Scientist: The target is a DUF7684 domain-containing protein from Burkholderiales, possibly just one domain of it. Its sequence is: MSYSGKIVLFSASGYRPERDDVFLRDLLAARIELFCAVGVDAEKWEDALDWICIGEDELGEYVIVTTAHKDESLAEVVAFAEAFETRVPHSVQVVHR

The starting binder is a nanobody, numbered sequentially along its chain: QVQLVESGGGLVRPGGSLRLSCAASGSSIIIRSMGWYRQAPGKQRELVARINKHGSTKYADSVKGRFTISRDNAKNAVYLQMNSLKPEDTAVYYCNAIIVLRYADQYWGQGTQVTVSS

Predicted complex (target, then binder):
């Protein structure tokens, strides 16, 4: 699975750890730079990836910048992500869940 | 430049209490989360407690009900109130913070010794 360094996650049905933690761990493994959550449970999505980056038993060597956008449209969040400065340039990739 | 300044360690008898403090130096920093890890001799470092920017907390099972993490956003500081201390809590306690300057990075304190002994 190939992910851009800038991910905007549009959540239609909310965050479900059993379904979604594998996806979030894949984002960390890909060392993406920015994760923006919009839609249902946006703050829960942000919080979940933050905790995955920290880990329980490891020194987290890599951390992702996470944001939650409760009251913004997908288009507004994509614009935010496009303008966000990262270590290297990335196109914004929208992921629907 | 960011530095984490820790304080509050020491020697205490079983059943006693200590309060650890950690403050991040620097202006215009954004702290996403702060927490405490500990390492006893011959053991791997383990999470003790962590608090994120929304106030959500996580504790190691071994300290739940005895330790409380709290945060003072105005001071960029985190505190660990440690009650009902046991000899197995003896370790070097390290402050850790995820701080955004330009990019998100992890920062560690120098460590403070906590010793629980008769």
């Amino acid at each position: 699975m190939s992910y851009s360094g800038k991910i905007v996650l549009f959540s239609a049905s909310g965050y479900r750890p059993e379904r979604d933690d594998v996806f979030l761990r894949d984002l960390l493994a890909a060392r993406i730079e920015l994760f923006c959550a919009v839609g249902v449970d946006a703050e829960k999505w942000e919080d979940a990836l933050d905790w995955i980056c920290i880990g329980e038993d490891e020194l987290g060597e890599y951390v992702i910048v996470t944001t939650a956008h409760k009251d913004e449209s997908l288009a507004e969040v994509v614009a935010f992500a496009e303008a966000f400065e990262t270590r290297v340039p990335h196109s914004v990739q929208v992921v629907h869940r | 430049q960011v530095q984490l300044v820790e304080s509050g360690g020491g020697l205490v008898r079983p059943g006693g209490s200590l309060r650890l403090s950690c403050a991040a130096s620097g202006s215009s920093i954004i702290i996403r989360s702060m927490g405490w890890y500990r390492q006893a001799p011959g053991k791997q470092r383990e999470l003790v407690a962590r608090i994120n920017k929304h106030g959500s907390t996580k504790y190691a099972d071994s300290v739940k009900g005895r330790f409380t993490i709290s945060r003072d956003n105005a001071k960029n500081a985190v505190y660990l109130q440690m009650n009902s201390l046991k000899p197995e809590d003896t370790a070097v306690y390290y402050c850790n913070a995820i701080i955004v300057l330009r990019y998100a990075d992890q920062y560690w304190g120098q460590g403070t010794q906590v010793t629980v002994s008769s």

What is the site like?

Colleague: On the target, a helical stretch presents acidic Glu43, Glu46, Asp47 and Asp50 alongside hydrophobic Trp51 and Ile54. Nearby are loop residues Leu59, Gly60 and Val63, a strand carrying Val65 and Thr66, and a loop from Glu85 to Arg87. The structures and binding effects here all come from computation, with no experiment behind them.

Scientist: Would Thr57→Asp, in the binder's CDR2, be a step backward?

Colleague: No, the prediction is more like standing still. Either side chain only grazes target Trp51, so there seems little to gain or lose. The start remains the baseline.

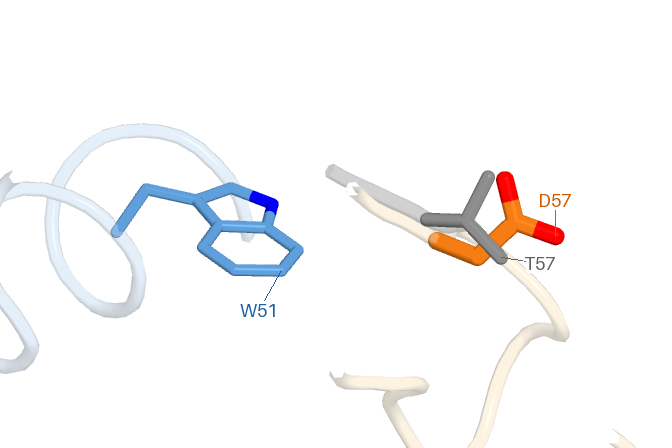
Thr57→Asp beside target Trp51, with the old side chain gray, the new one orange and target residues blue. Here and below, any dashes link polar atoms that lie close in one sampled model; some don't hold up in repeat predictions, and the text doesn't count them.

Scientist: Any binding benefit from Asp105→Glu + Gln106→Tyr in CDR3?

Colleague: Yes, a large predicted benefit, and this becomes the baseline. Gln106 hydrogen-bonds to the backbone of target Gly60. Tyrosine keeps that bond, adds one to target Cys53's backbone and lies against target Leu59, Gly60 and Val63. Glu105 gives up the salt bridge to target Arg87. A ring with a polar tip plausibly suits this patch of hydrophobic side chains and accessible backbone, though the pairing prevents assigning credit.

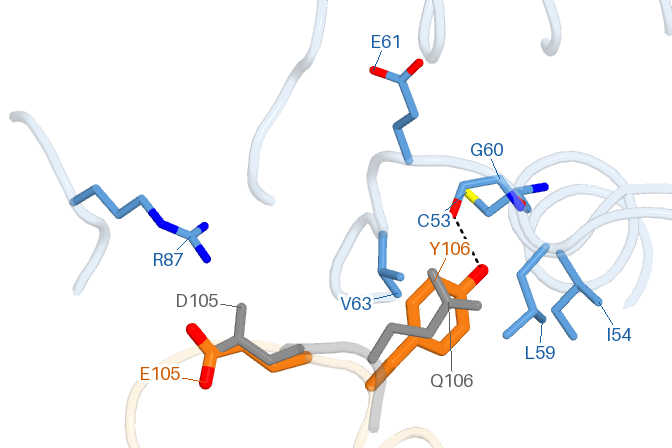
Asp105→Glu + Gln106→Tyr with target Cys53, Leu59, Gly60, Val63 and Arg87.

Scientist: Does the Tyr106→Arg variant outperform that baseline?

Colleague: No, it is predicted to underperform badly. Arginine loses tyrosine's backbone bonds and close packing, merely brushing target Cys53, Ile54, Glu61 and Val63. A flexible, charged chain seems a poor substitute for the ring.

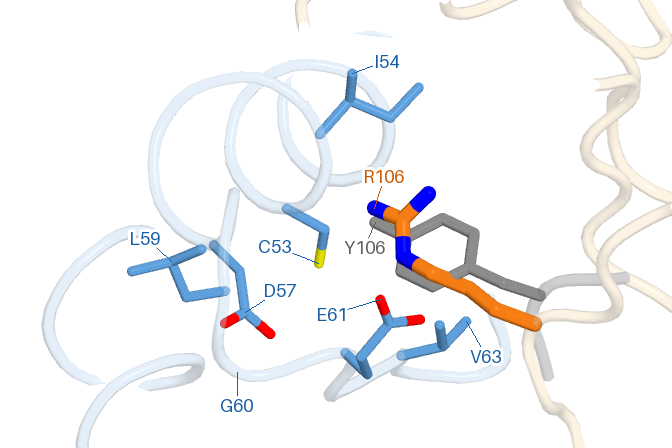
Tyr106→Arg with target Cys53, Leu59, Gly60 and Val63.

Scientist: Would Arg50→Tyr in CDR2 + Tyr106→Leu set the binder back?

Colleague: Yes, modelled binding worsens sharply. Tyr50 rests on target Trp51 and Ile54, as arginine does. Leu106 still meets target Gly60 and Val63, but lets go of Leu59 and has no hydroxyl for the backbone bonds. Either edit could be costly.

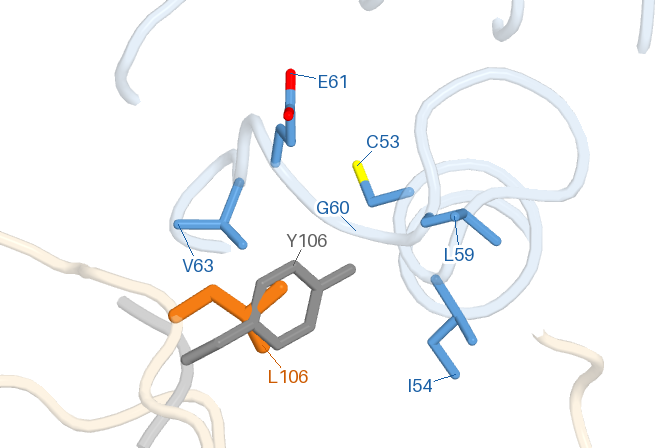
Tyr106→Leu with target Cys53, Leu59, Gly60 and Val63.

Scientist: Any benefit from Asn96→Gln + Tyr103→Ser, both in CDR3?

Colleague: None, the pair is a major predicted liability. Position 96 loses its faint touch on target Leu59. Tyr103 covers target Thr86 and Arg87, whereas little serine only skims target Val65. Losing that aromatic surface is the likelier cause, though it isn't isolated.

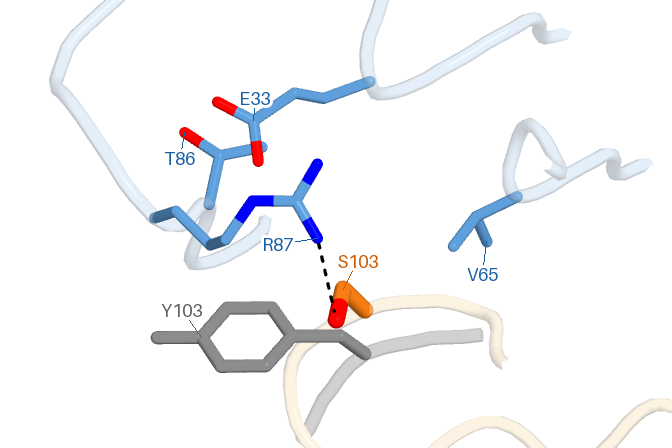
Tyr103→Ser with target Val65, Thr86 and Arg87.

Scientist: Does Ser56→Trp, in CDR2, beat the baseline?

Colleague: No, it falls far short in the prediction. In the baseline, serine hydrogen-bonds to target Asp47 and Trp51. Tryptophan trades those bonds for packing against target Lys44 and Asp47, and binder Asn52 loses its packing with target Trp51. The spot appears to suit a small hydroxyl group.

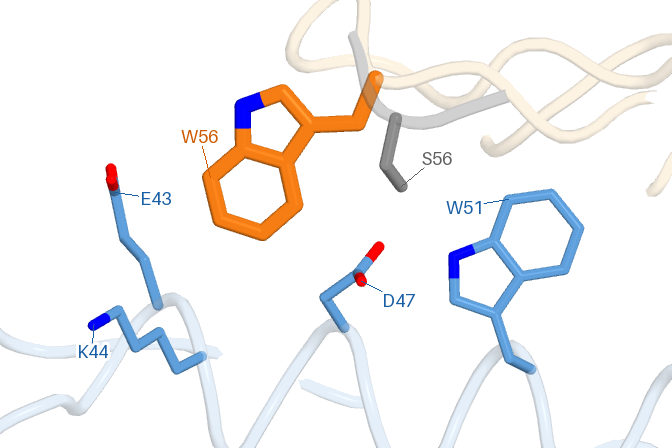
Ser56→Trp with target Lys44, Asp47 and Trp51.

Scientist: Would Arg32→His in CDR1 + Tyr106→His be a step backward?

Colleague: Yes, predicted binding worsens. Arg32 forms salt bridges with target Glu46 and Asp50, while His32 has only hydrogen bonds, to Asp50 and Thr66. His106 retains much of tyrosine's role, against target Leu59, Val63 and the Gly60 backbone, but misses Cys53. The cost can't be divided between them.

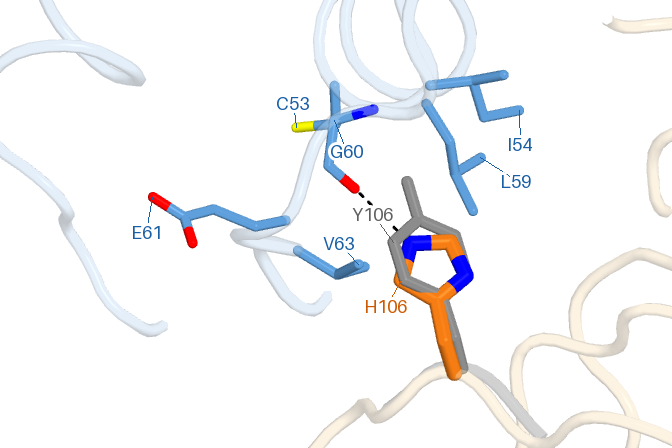
Tyr106→His with target Cys53, Leu59, Gly60 and Val63.

Scientist: Is anything gained from Ser56→Tyr?

Colleague: No, it's a large computed liability. Tyrosine leans on target Asp47 and makes neither of serine's hydrogen bonds. A hydroxyl at the far end of a ring presumably sits in the wrong place.

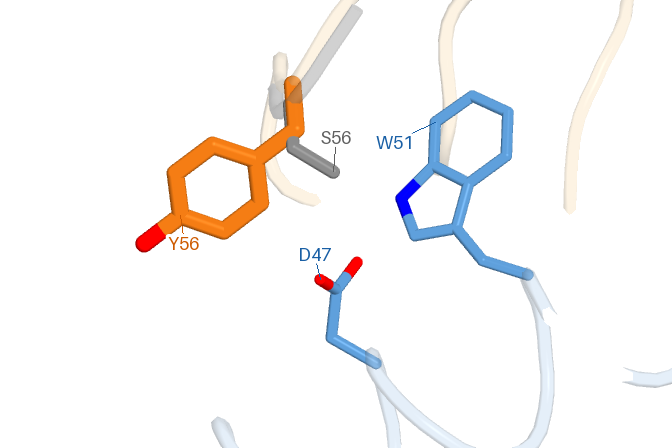
Ser56→Tyr with target Asp47 and Trp51.

Scientist: Does His54→Tyr in CDR2 + Arg102→Thr in CDR3 outperform the baseline?

Colleague: No, it is expected to underperform. Tyr54 keeps histidine's contact with target Glu43 and hydrogen bond to Glu46, adding some packing. But short, neutral Thr102 cannot replace arginine's salt bridge to target Glu85, and binder Ser56 loses its bond to target Asp47. Both losses may matter.

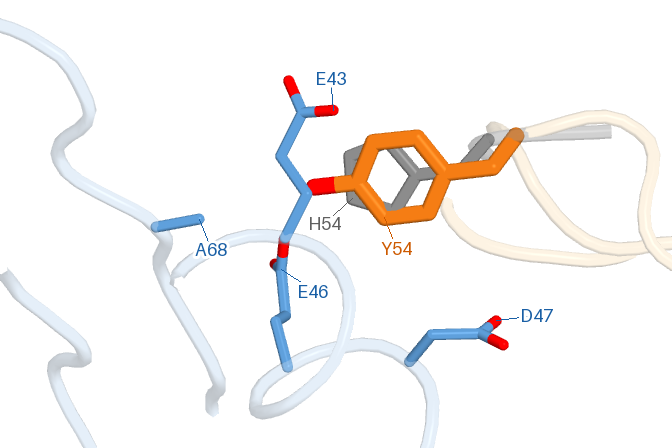
His54→Tyr with target Glu43, Glu46 and Asp47.

Scientist: Would Arg50→Met be a setback?

Colleague: Yes, a large one in the model. Methionine lies against target Trp51 and Ile54 just as arginine does, so the direct contacts don't explain it. Elsewhere, binder Arg32 loosens its hold on target Thr66, and binder Tyr37 leaves target Leu59. Arginine may help seat the wider interface.

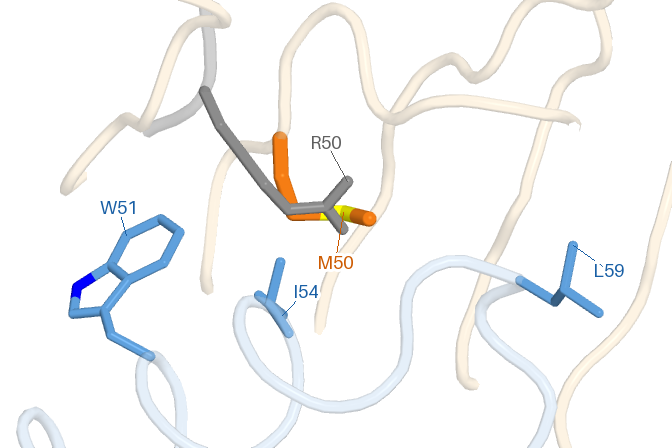
Arg50→Met with target Trp51, Ile54 and Leu59.

Scientist: Any binding benefit from Arg50→Lys + Thr57→Tyr?

Colleague: None, predicted binding drops steeply. Lysine preserves the charge and the contacts with target Trp51 and Ile54, while Tyr57, like threonine, hardly reaches Trp51. Binder Tyr37 again leaves target Leu59, and binder Ser56 loses its bond to target Asp47. Arginine's flat guanidinium group may matter beyond its charge, but the second edit clouds that inference.

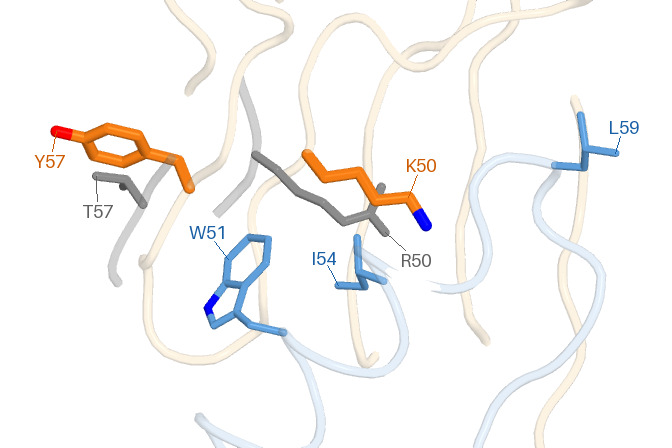
Arg50→Lys + Thr57→Tyr with target Trp51, Ile54 and Leu59.

Scientist: Does Arg32→Lys + Ser56→Thr do better than the baseline?

Colleague: No, it is predicted to do worse. Lysine keeps arginine's salt bridges and hydrogen bonds, though not its packing against target Thr66. Thr56 loses serine's bonds to target Asp47 and Trp51. Even an extra methyl may be awkward there, although this pair can't establish that.

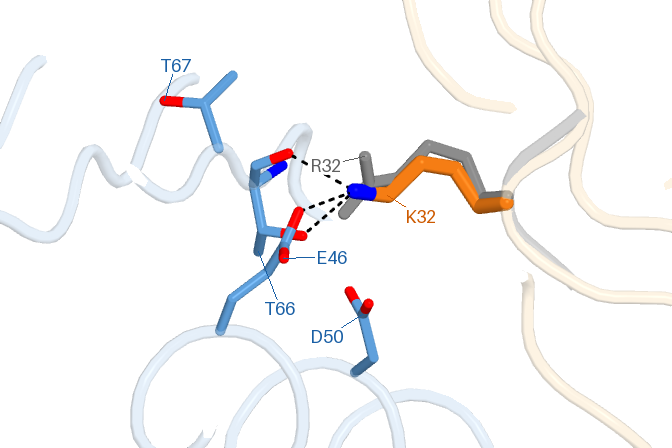
Arg32→Lys with target Glu46, Asp50 and Thr66.

Scientist: Would His54→Tyr on its own be a step backward?

Colleague: Yes, computed binding worsens. Tyrosine again adds packing against target Glu46, and binder Ser56 again loses its bond to target Asp47. The larger ring may disturb its neighbour. So the earlier pair's decline need not come from Arg102→Thr.

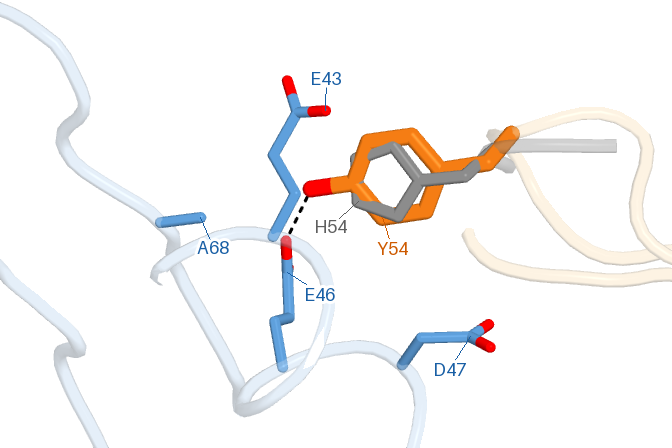
His54→Tyr with target Glu43, Glu46 and Asp47.

Scientist: Any benefit from Arg50→Phe + Lys53→His, both in CDR2?

Colleague: None, they're a predicted liability. Phe50 keeps target Ile54 but loses Trp51. His53 turns lysine's salt bridge with target Glu46 into a hydrogen bond and packing. Binder Arg32 also loses its bridge to target Asp50. New hydrogen bonds from binder Asn52 and His54 apparently don't compensate.

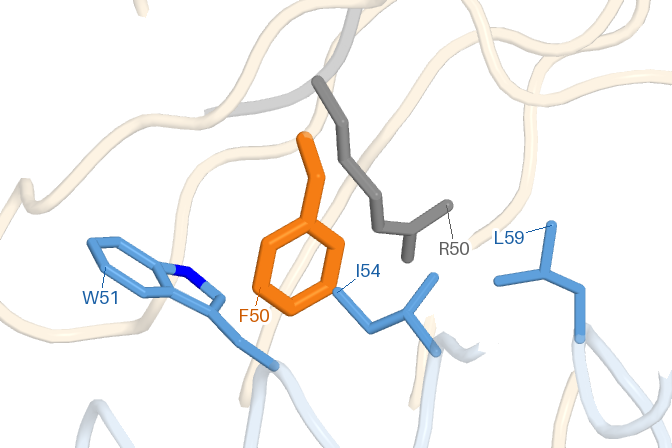
Arg50→Phe with target Trp51, Ile54 and Leu59.

Scientist: Does Ala104→Val + Tyr106→Arg, in CDR3, outperform the baseline?

Colleague: No, it trails far behind in the prediction. Valine meets the same target residues as alanine, Val63 and Val65. This time Arg106 bonds to the backbone of target Ile54, Leu59 and Gly60, but lacks tyrosine's packing against Val63. Backbone bonds alone seem insufficient, though valine's share is unknown.

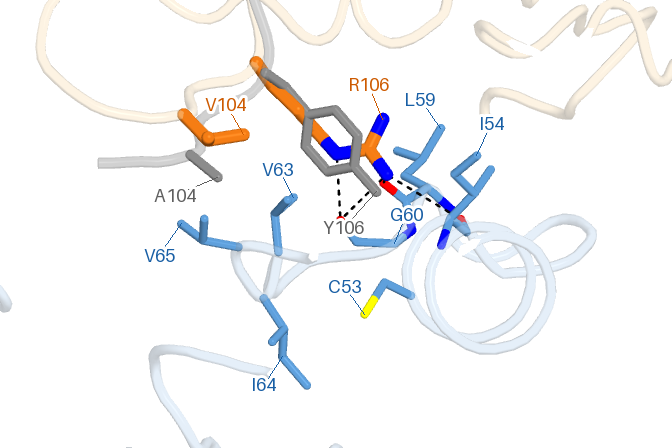
Ala104→Val + Tyr106→Arg with target Ile54, Leu59, Gly60, Val63 and Val65.

Scientist: Would Ala104→Trp + Tyr106→Leu move the binder backward?

Colleague: Yes, modelled binding worsens greatly. Trp104 leaves target Val65 to spread over Glu61, Tyr62 and Val63, bonding to Val63's backbone. Leu106 makes no lasting contact, and binder Ile98 comes off target Ile54. The bulky indole may push the loop out of place, but leucine also features in an earlier large decline.

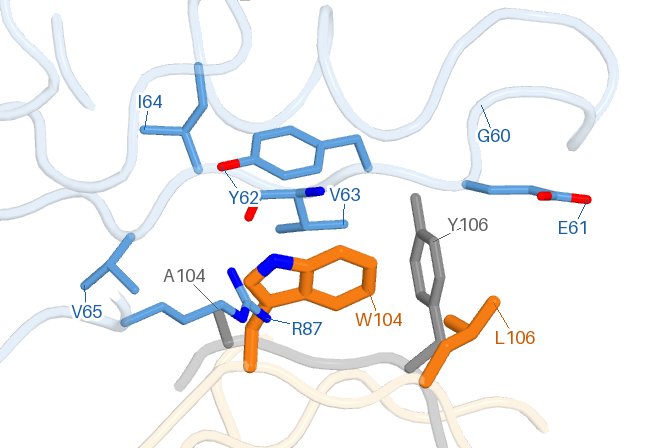
Ala104→Trp + Tyr106→Leu with target Glu61, Tyr62, Val63 and Val65.

Scientist: Any binding benefit from His54→Arg + Tyr106→Ile?

Colleague: None, the prediction is a loss. Arg54 gains salt bridges to target Glu43, Glu46 and Asp47, yet binder Ser56 loses its hydrogen bonds. Ile106 stays against target Leu59 and Val63 without tyrosine's backbone bonds. Added charge pairing seemingly doesn't make up for what goes missing.

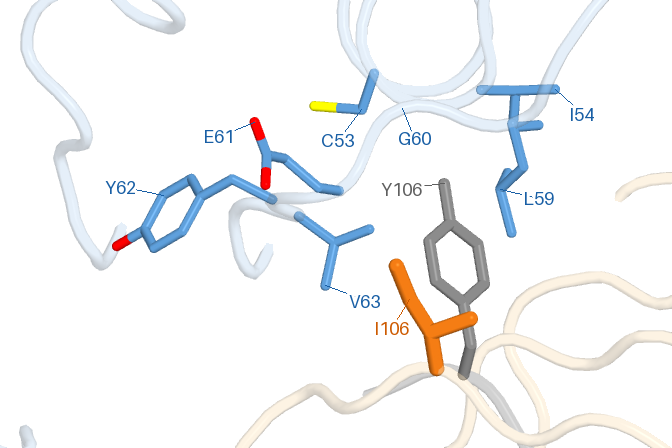
Tyr106→Ile with target Cys53, Leu59, Gly60 and Val63.

Scientist: Does the Arg32→Gln variant outperform the baseline?

Colleague: Yes, it is predicted to outperform, and it becomes the baseline. Glutamine gives up the salt bridges but hydrogen-bonds to target Asp50 and the backbone of Ile64 and Thr66, while resting against Val65. Binder Val100 also settles onto target Val65, though binder Tyr106 loses its bond to target Cys53. An amide both donates and accepts hydrogen bonds, which may suit this backbone better than the groups on arginine, lysine or histidine.

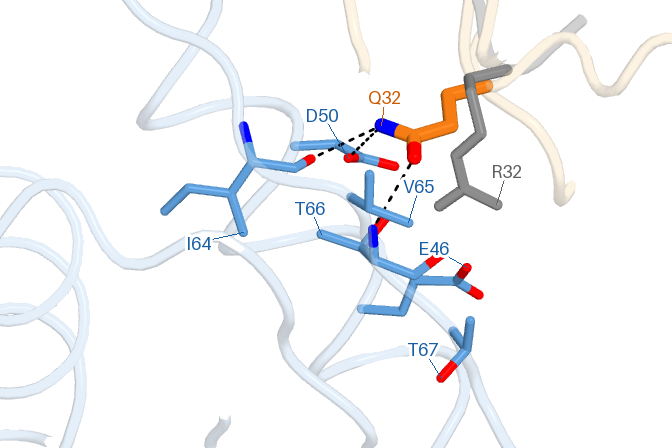
Arg32→Gln with target Asp50, Ile64, Val65 and Thr66.

Scientist: Which design comes out best overall?

Colleague: The one carrying Arg32→Gln + Asp105→Glu + Gln106→Tyr. Its predicted binding is far better than the start's, and its interface is modelled with confidence. Its sequence is: QVQLVESGGGLVRPGGSLRLSCAASGSSIIIQSMGWYRQAPGKQRELVARINKHGSTKYADSVKGRFTISRDNAKNAVYLQMNSLKPEDTAVYYCNAIIVLRYAEYYWGQGTQVTVSS

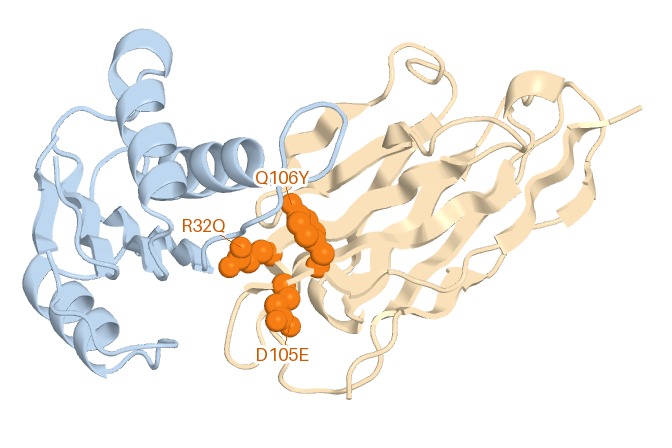
The final complex, with the target pale blue, the binder pale orange and side chains that differ from the start as orange spheres.

Scientist: So what does this target want from a binder?

Colleague: The predictions favor tyrosine at binder position 106, covering target Leu59 and Val63 while bonding to the Gly60 backbone. At 32 they favor glutamine, linking target Asp50 to the nearby backbone. Along the helix they favor small Ser56 for target Asp47 and Trp51, His54 by the glutamates, and Arg50 over Trp51 and Ile54.

Binder Lys53 and Arg102 supply salt bridges, Tyr103 covers target Arg87, and Ala104 sits against the target's valines. These look worth keeping, though they change only in pairs. Binder Tyr37, Ile98, Val100 and Trp108 add hydrophobic contact but are never varied, and position 57 tolerates aspartate.

The predictions argue against bulk at 56, tyrosine at 54, and replacing Arg50 or Tyr106. Acidic as the site is, they appear to favor well-placed hydrogen bonds and close packing over simply adding positive charge.